# Fitting a nanobody to a bacterial UBC core domain

The target is a bacterial UBC core domain-containing protein, possibly just one domain of it. The binding site spans helices and neighboring loops, mixing hydrophobic side chains with many charged ones.

Target sequence: MTPEVEIAIAELKQVFAEHKIDVDPEDQGGAYVVVHDLGIGERYTPSQTWVGFTINFQYPRSDVYPHFIDPDIHRFDGAGFGQGISGPINWHNRNAIQISRRSNHWNPTHDTAAIKLLKVLEWIRKQ

Starting nanobody sequence: EVQLVESGGGLVQAGGSLRLSCVASGITVSGRVLAWYRQPPGNERDWVATILPTRSGYADSVKGRFTVSRDNAKNTLYLQMNSLEPEDTATYYCWDYRKVIWGQGTLVTVSS

Computed backbone of the complex, before any changes:
């Protein structure tokens, strides 16, 4: 992993200290990351999911997206997913639903993998 | 036991400013990952801002208007809120990601 990706992993462990985090190095210096047992709100059943994503070796110059969640997640009201959610798809040996939340104005000095995950979780909960 | 006590809320006109305080006991704010959340009336709690040891992150709805900071000597987290809008009306809570305890919060009402 590049030094910048290692810093991102350390931040994730601080922000999500109460959660299990799996980290698997990516060949070019990035990482595959899974954060477990994240709450996504009462609009979904189950209301918790793992969230997976790849941190690219060019990070922090590159955005962190897409994100992936448990394919067993459904809206509690039975409605289909809206735009930006698709699948199922295979990501890093996991069956998953893809969350495509590209940042409009990614700022390498302020935006991190941990902050991005917080933003994605906020977005999911509002859907 | 950990306590986080929010204060500084009140009634303010749109365009105005407020500074919220969160006094911590049972934990040290220095180097700790802390956050502000808000709960608008009749809604779920929304993430507002997170402070990390070396940087801060903000929800898109508040970016550029709100600033999170800490005073280690006072063991206090701050949220400076500028250019307030009626949509910022909510009860504001500070949060320690390692604990699952919410205080009573501090109510901010922004009038048009």
């Amino acid at each position: 992993m590049t030094p910048e990706v290692e810093i991102a992993i350390a931040e994730l462990k601080q922000v999500f200290a109460e959660h299990k985090i799996d980290v698997d190095p990516e060949d070019q210096g990035g990482a595959y990351v899974v954060v477990h047992d994240l709450g996504i709100g009462e609009r979904y059943t189950p209301s918790q999911t793992w969230v997976g994503f790849t941190i690219n070796f060019q990070y922090p110059r590159s955005d962190v997206y897409p994100h992936f969640i448990d394919p067993d997640i459904h809206r509690f009201d039975g409605a289909g997913f809206g735009q930006g959610i698709s699948g199922p798809i295979n990501w890093h040996n996991r069956n998953a639903i893809q969350i495509s939340r590209r940042s409009n104005h990614w700022n390498p000095t302020h935006d991190t993998a941990a902050i991005k995950l917080l933003k994605v979780l906020e977005w999911i909960r509002k859907q | 036991e950990v306590q986080l006590v929010e204060s500084g809320g009140g009634l303010v006109q749109a365009g105005g400013s407020l500074r919220l305080s969160c006094v911590a006991s049972g934990i040290t704010v220095s180097g700790r990952v802390l956050a502000w959340y808000r709960q608008p009336p009749g809604n779920e709690r929304d993430w507002v801002a997170t402070i990390l040891p070396t940087r801060s992150g903000y929800a898109d709805s508040v970016k550029g208007r709100f600033t999170v900071s800490r005073d280690n000597a006072k063991n206090t987290l701050y949220l400076q809120m500028n250019s307030l809008e009626p949509e910022d009306t909510a009860t504001y809570y500070c949060w320690d990601y390692r604990k699952v305890i919410w205080g009573q919060g501090t109510l901010v009402t922004v009038s048009s």

Nothing here is measured: all structures and binding outcomes are computed. Numbering is sequential along each chain and follows no antibody scheme.

Initially, the binder's Val33, Trp47, Thr50, Leu52 and Tyr97 cover a hydrophobic patch formed by target Val15, Ile115 and Leu118, with salt bridges around it. Each trial modifies the running best, and substitutions carry forward only when they improve on it.

## CDR3, CDR2 and the hydrophobic patch

Variant R98G is predicted to bind about as well as the running best, here the starting design. In CDR3, Arg98 only grazes target Ala17 and Glu18, so there is probably little to lose. Glycine makes no lasting contact, while binder Val100 settles against Glu18.

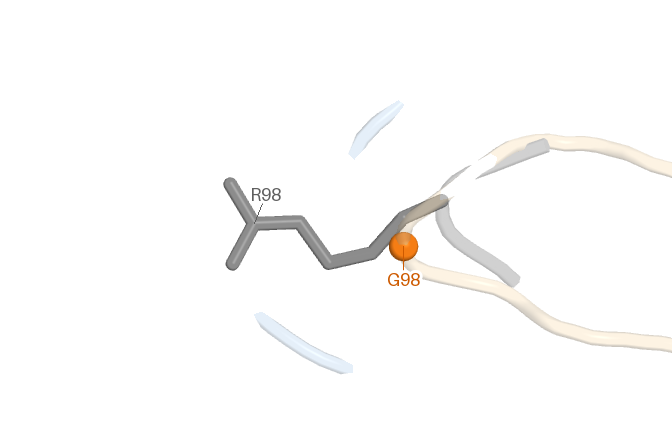
R98G, with no target residue near enough to draw; close-ups show old side chains in gray, new ones in orange and target residues in blue. Only one of the repeated predictions is pictured each time, with dashes for its possible hydrogen bonds; the text follows the consensus of the predictions, so the two can differ.

As a result of G57R, much predicted affinity is lost. Gly57 in CDR2 brushes target Ile115, and with arginine there the binder cannot be placed reliably. A long side chain may simply not fit.

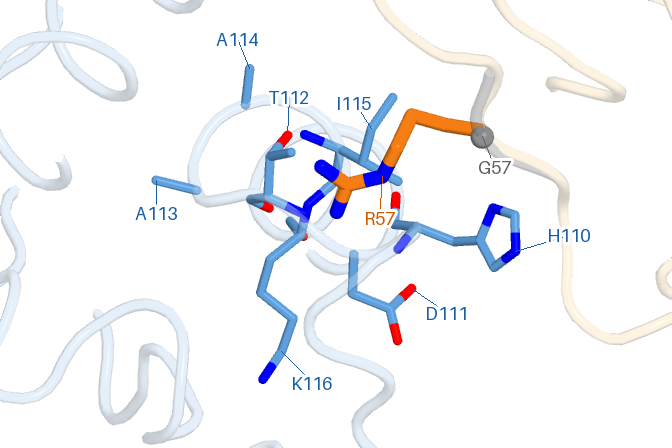
G57R overlaid on the earlier pose, beside target His110 through Lys116.

Carrying Y97L, the binder is expected to be weaker than the running best. Tyr97 in CDR3 rests on target Val15 and Leu118, whereas the leucine variant has no well-defined binding position. Leucine is hydrophobic but may lack the ring's reach.

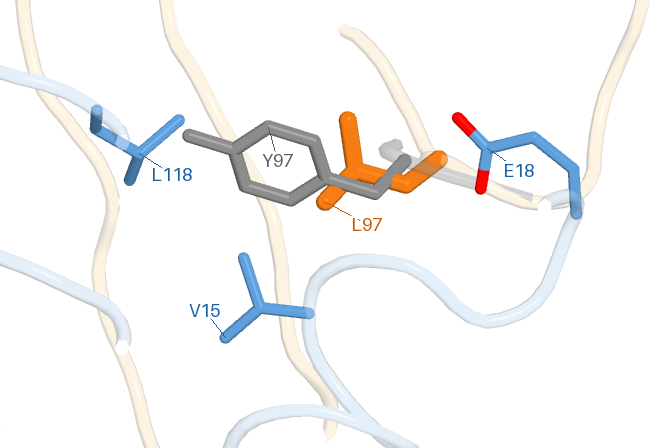
Y97L with target Val15, Glu18 and Leu118.

With G57D, the binder is predicted to attach far less firmly. Glycine's light touch on target Ile115 again gives way to an uncertain placement. Since both charges fare badly, crowding or a backbone shape that needs glycine is the likelier cause.

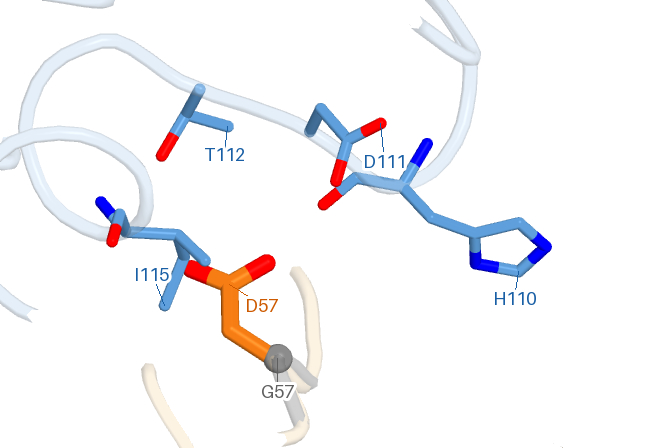
G57D overlaid on the earlier pose, beside target His110, Asp111, Thr112 and Ile115.

Y97I, when placed in the running best, shifts predicted binding unfavorably. No dependable arrangement replaces tyrosine's contacts with target Val15 and Leu118. As with leucine, a branched aliphatic group seems a poor stand-in for a broad, flat ring.

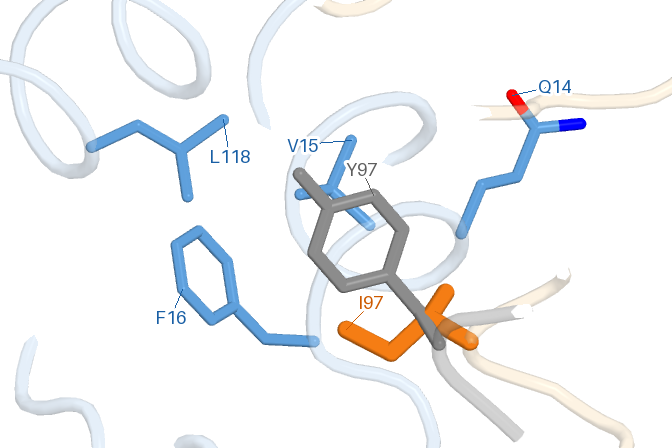
Y97I with target Gln14, Val15, Phe16 and Leu118.

## The helices and their acidic rim

Incorporating V33M/R55N/A59S sharply reduces computed affinity. Beforehand, Val33 in CDR1 lies against target Gln14 and Val15, Arg55 in CDR2 pairs with target Glu11 and touches Thr112, and binder Ala59 has no regular partner. Asparagine cannot keep that salt bridge, but the variant's placement is unresolved and no single substitution can be blamed.

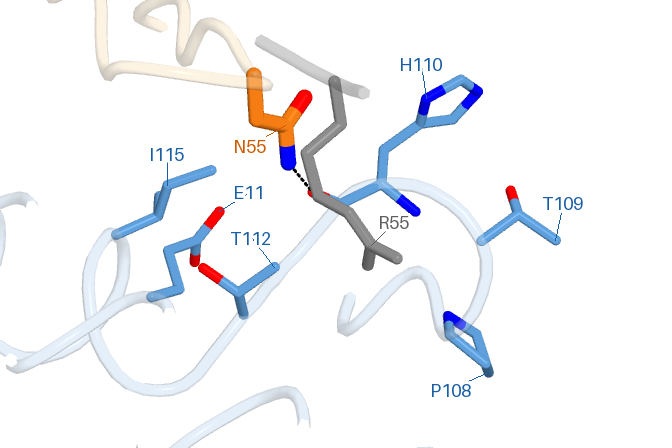
R55N with target Glu11, Thr112 and nearby residues.

Variant V100Q is modelled as an improved binder. Val100 in CDR3 has no consistent contact, while glutamine lies against target Glu18. Its longer, polar side chain plausibly suits this acidic edge, even though binder Tyr97 loses touch with target Leu118. V100Q carries forward.

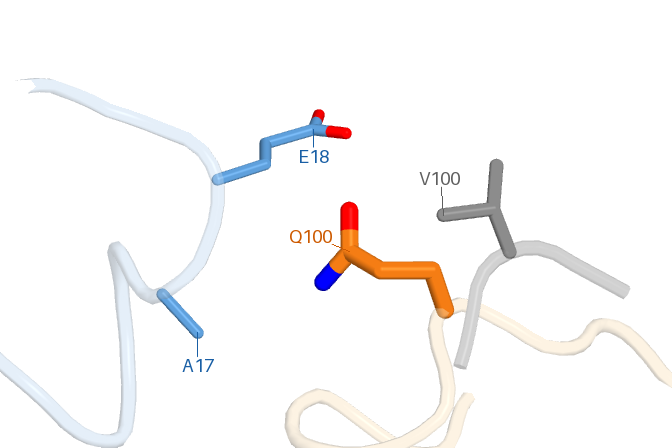
V100Q with target Ala17 and Glu18, the old binder overlaid on the new pose.

As a result of T50M, predicted affinity falls steeply. Thr50 in CDR2 sits on target Ile115 and Leu118. Methionine keeps these partners and adds Val15, and binder Lys63 gains a salt bridge to target Asp111. The contacts do not explain the loss, though extra bulk may strain a snug fit.

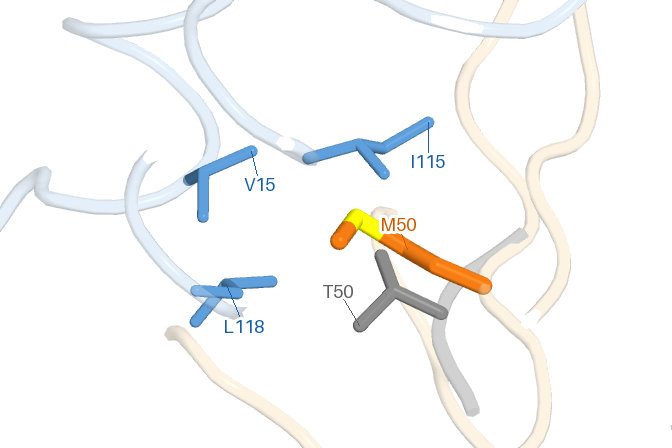
T50M with target Val15, Ile115 and Leu118.

Carrying L52E/R55K/Y97R, the binder is expected to be much weaker than the running best. The old residues meet target Ile115, Glu11 and Val15, respectively, but the variant sits differently. Its Glu52 hydrogen-bonds to target Thr45 and Ser47, its Lys55 pairs with target Glu42, and its Arg97 with target Asp70 and Asp72. Putting charges against the hydrophobic patch may disfavor the original arrangement.

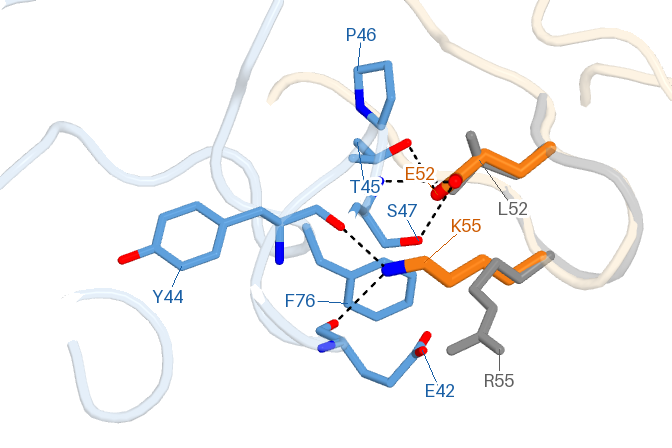
R55K and L52E with target Glu42, Thr45, Ser47 and neighbors, the old binder overlaid on the new pose.

With V33H, the binder is predicted to attach far less firmly. Histidine touches target Gln14 as valine does, but CDR2 contacts shift. Binder Leu52 gains target Glu11, binder Thr50 loses target Ile115, and binder Arg55 trades its Glu11 salt bridge for contact with Ile115. Accommodating the ring may be costly in this setting.

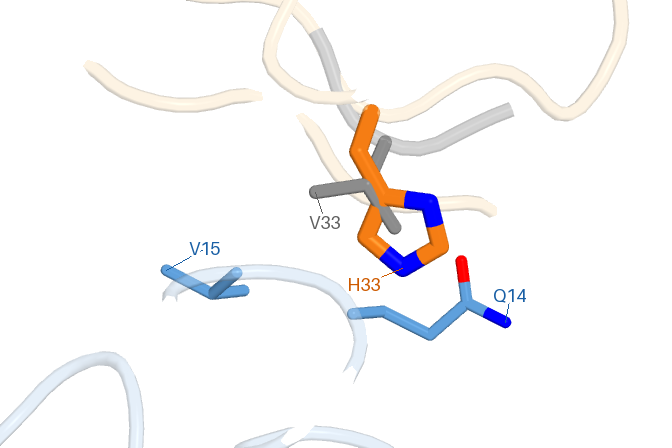
V33H with target Gln14 and Val15.

## CDR2 and the target loop around His110

R55F, when placed in the running best, shifts modelled binding unfavorably. Phenylalanine retains arginine's contacts with target His110 and Thr112 and adds Thr109. An uncharged ring cannot form the salt bridge to target Glu11, however, so it probably keeps the bulk without the compensation.

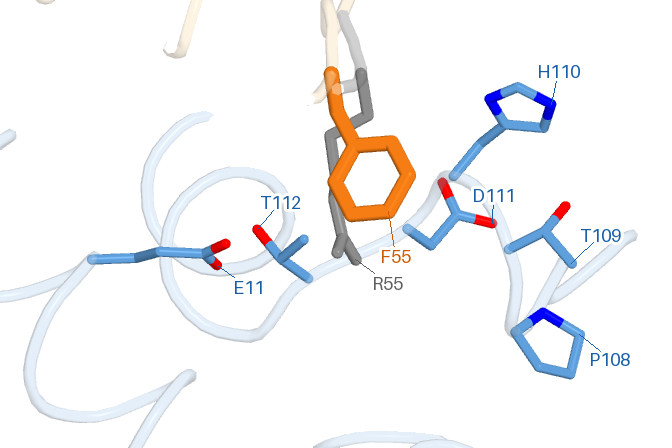
R55F with target Glu11 and Pro108 through Thr112.

Incorporating Y58V boosts predicted affinity. Tyrosine and valine at this CDR2 position both merely skim target Lys119, and binder Arg55 loses its salt bridge to target Glu11, so the contacts leave the gain unexplained. Y58V joins V100Q in the running best.

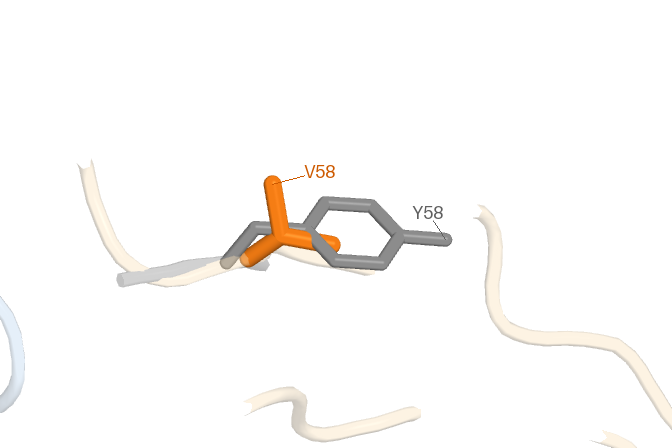
Y58V, with no target residue near enough to draw.

Variant R55G is predicted to be an improved binder. By now Arg55 just leans on target Thr112, and glycine only brushes Thr109 and His110. Its neighbors gain: binder Thr54 hydrogen-bonds to target Glu11, and binder Ser56 makes a backbone-to-backbone hydrogen bond with target His110. Binder Lys63 also leaves the like-charged target Lys119. Removing the side chain seems to let the loops meet, and R55G is kept.

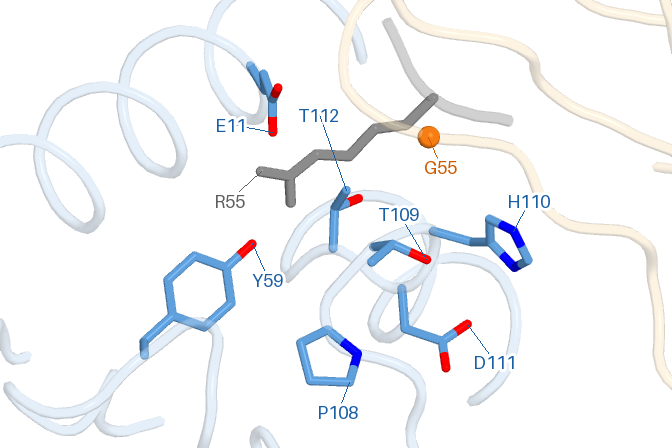
R55G with target Glu11, Tyr59 and Pro108 through Thr112.

As a result of V33H/P53A/T54R, predicted affinity is gained. Binder His33 adds a hydrogen bond to valine's contact with target Gln14, and position 53 remains without a steady partner. Binder Arg54 gives up threonine's hydrogen bond to target Glu11, lying loosely near it and the surrounding loops. V33H alone was harmful earlier, so its effect may depend on context, and no one substitution earns the credit. All three carry forward.

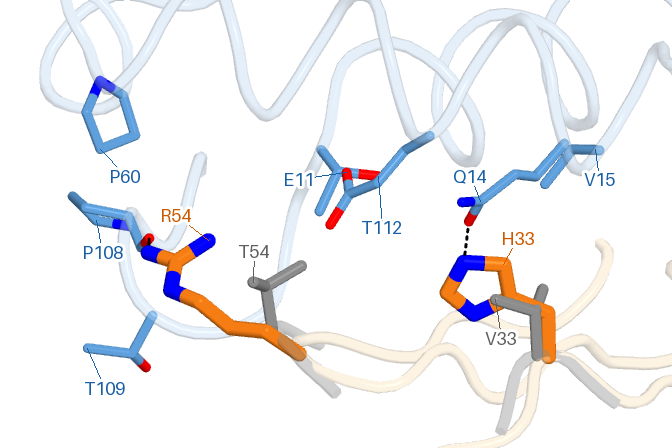
T54R and V33H with target Glu11, Gln14, Val15 and nearby loop residues.

## Polar edges and the central patch

Carrying Q100R, the binder is expected to be about as strong as the running best. Arginine stays against target Glu18, exchanging glutamine's hydrogen bond for a salt bridge. The cost of pulling charges out of water may offset their attraction. Gln100 stays.

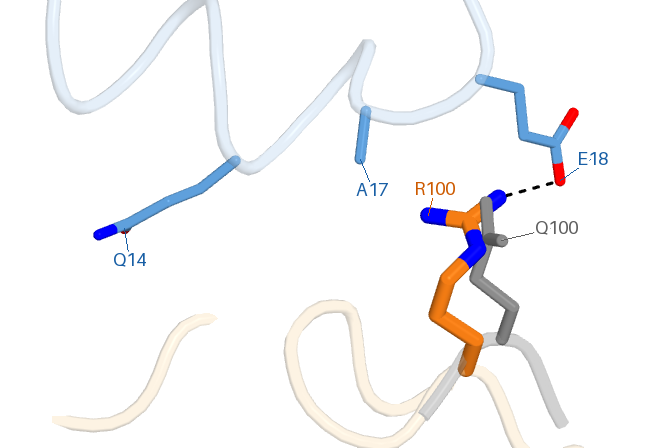
Q100R with target Gln14, Ala17 and Glu18.

With G55R, the binder is predicted to attach much less firmly. Where glycine only skims the loop, arginine presses on it and hydrogen-bonds to the backbone of target Pro108 and Thr109. Meanwhile, binder Ser56 loses its backbone bond to target His110, binder Leu52 leaves target Thr112, and binder Asp60 loses a salt bridge to target Arg101. The side chain appears to wedge the loops apart.

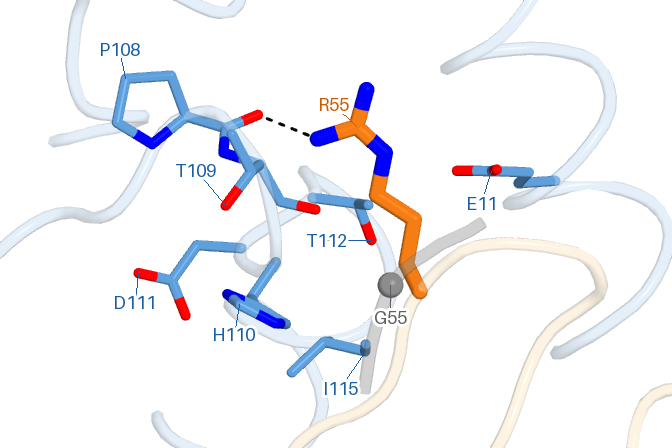
G55R with target Glu11, Pro108 through Thr112, and Ile115.

T50L/G55I/Y97F, when placed in the running best, shifts computed binding very unfavorably. Beforehand, binder Thr50 meets target Leu118, Gly55 borders the target loop, and Tyr97 meets target Val15. Afterward, no reliable placement emerges. Added bulk at binder positions 50 and 55 is a plausible cause, and phenylalanine's own effect cannot be separated.

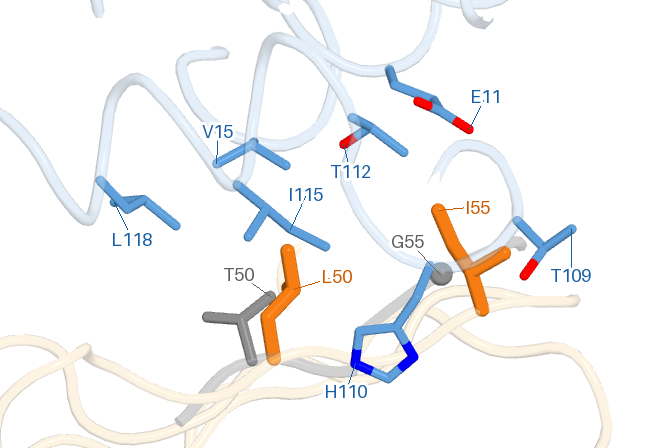
G55I and T50L with target Val15, His110, Ile115, Leu118 and neighbors.

Incorporating H33R greatly reduces predicted affinity. Like histidine, arginine in CDR1 touches and hydrogen-bonds to target Gln14, so the contacts offer no explanation. Keeping that hydrogen bond is evidently not enough.

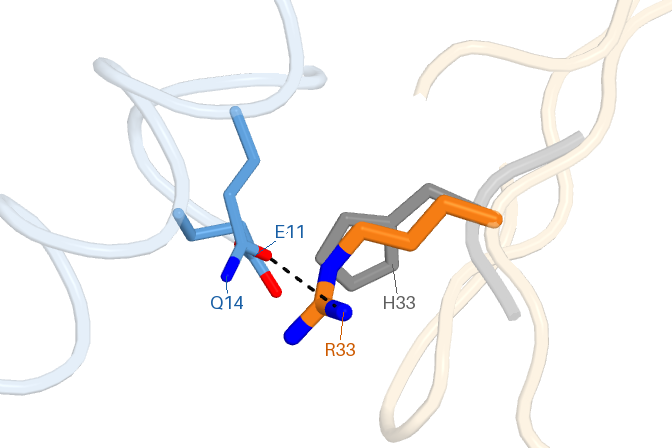
H33R with target Glu11 and Gln14.

## The whole interface

The overall best design carries V33H/P53A/T54R/R55G/Y58V/V100Q. It is predicted to bind far better than the start, with a confidently modelled interface.

Final sequence: EVQLVESGGGLVQAGGSLRLSCVASGITVSGRHLAWYRQPPGNERDWVATILARGSGVADSVKGRFTVSRDNAKNTLYLQMNSLEPEDTATYYCWDYRKQIWGQGTLVTVSS

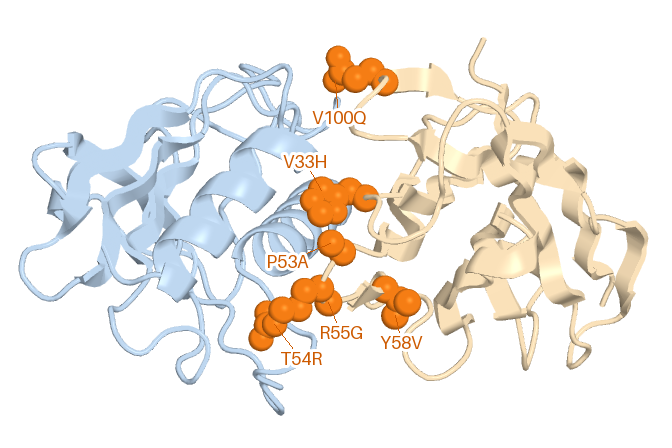
The final complex, with the target pale blue, the binder pale orange and side chains that differ from the start as orange spheres.

The predictions favor an uncharged center, with binder Trp47, Thr50, Leu52 and Tyr97 covering target Val15, Ile115 and Leu118. Position 50 does best kept compact, and 97 prefers tyrosine to leucine or isoleucine. Around this center, binder Glu44, Asp46 and Asp60 pair with target Arg125, Lys126 and Arg101, although neither they nor Trp47 were varied.

At the edges, the predictions favor glutamine or arginine at binder position 100, facing target Glu18, and valine over tyrosine at 58. Binder His33 meets target Gln14, but is favored only in combination with CDR2 changes. Glycine is preferred at binder positions 55 and 57, apparently leaving room for Ser56 to bond with the target's backbone. Avoid bulk at those glycines, charge against the hydrophobic patch, and side chains that gain contacts at their neighbors' expense.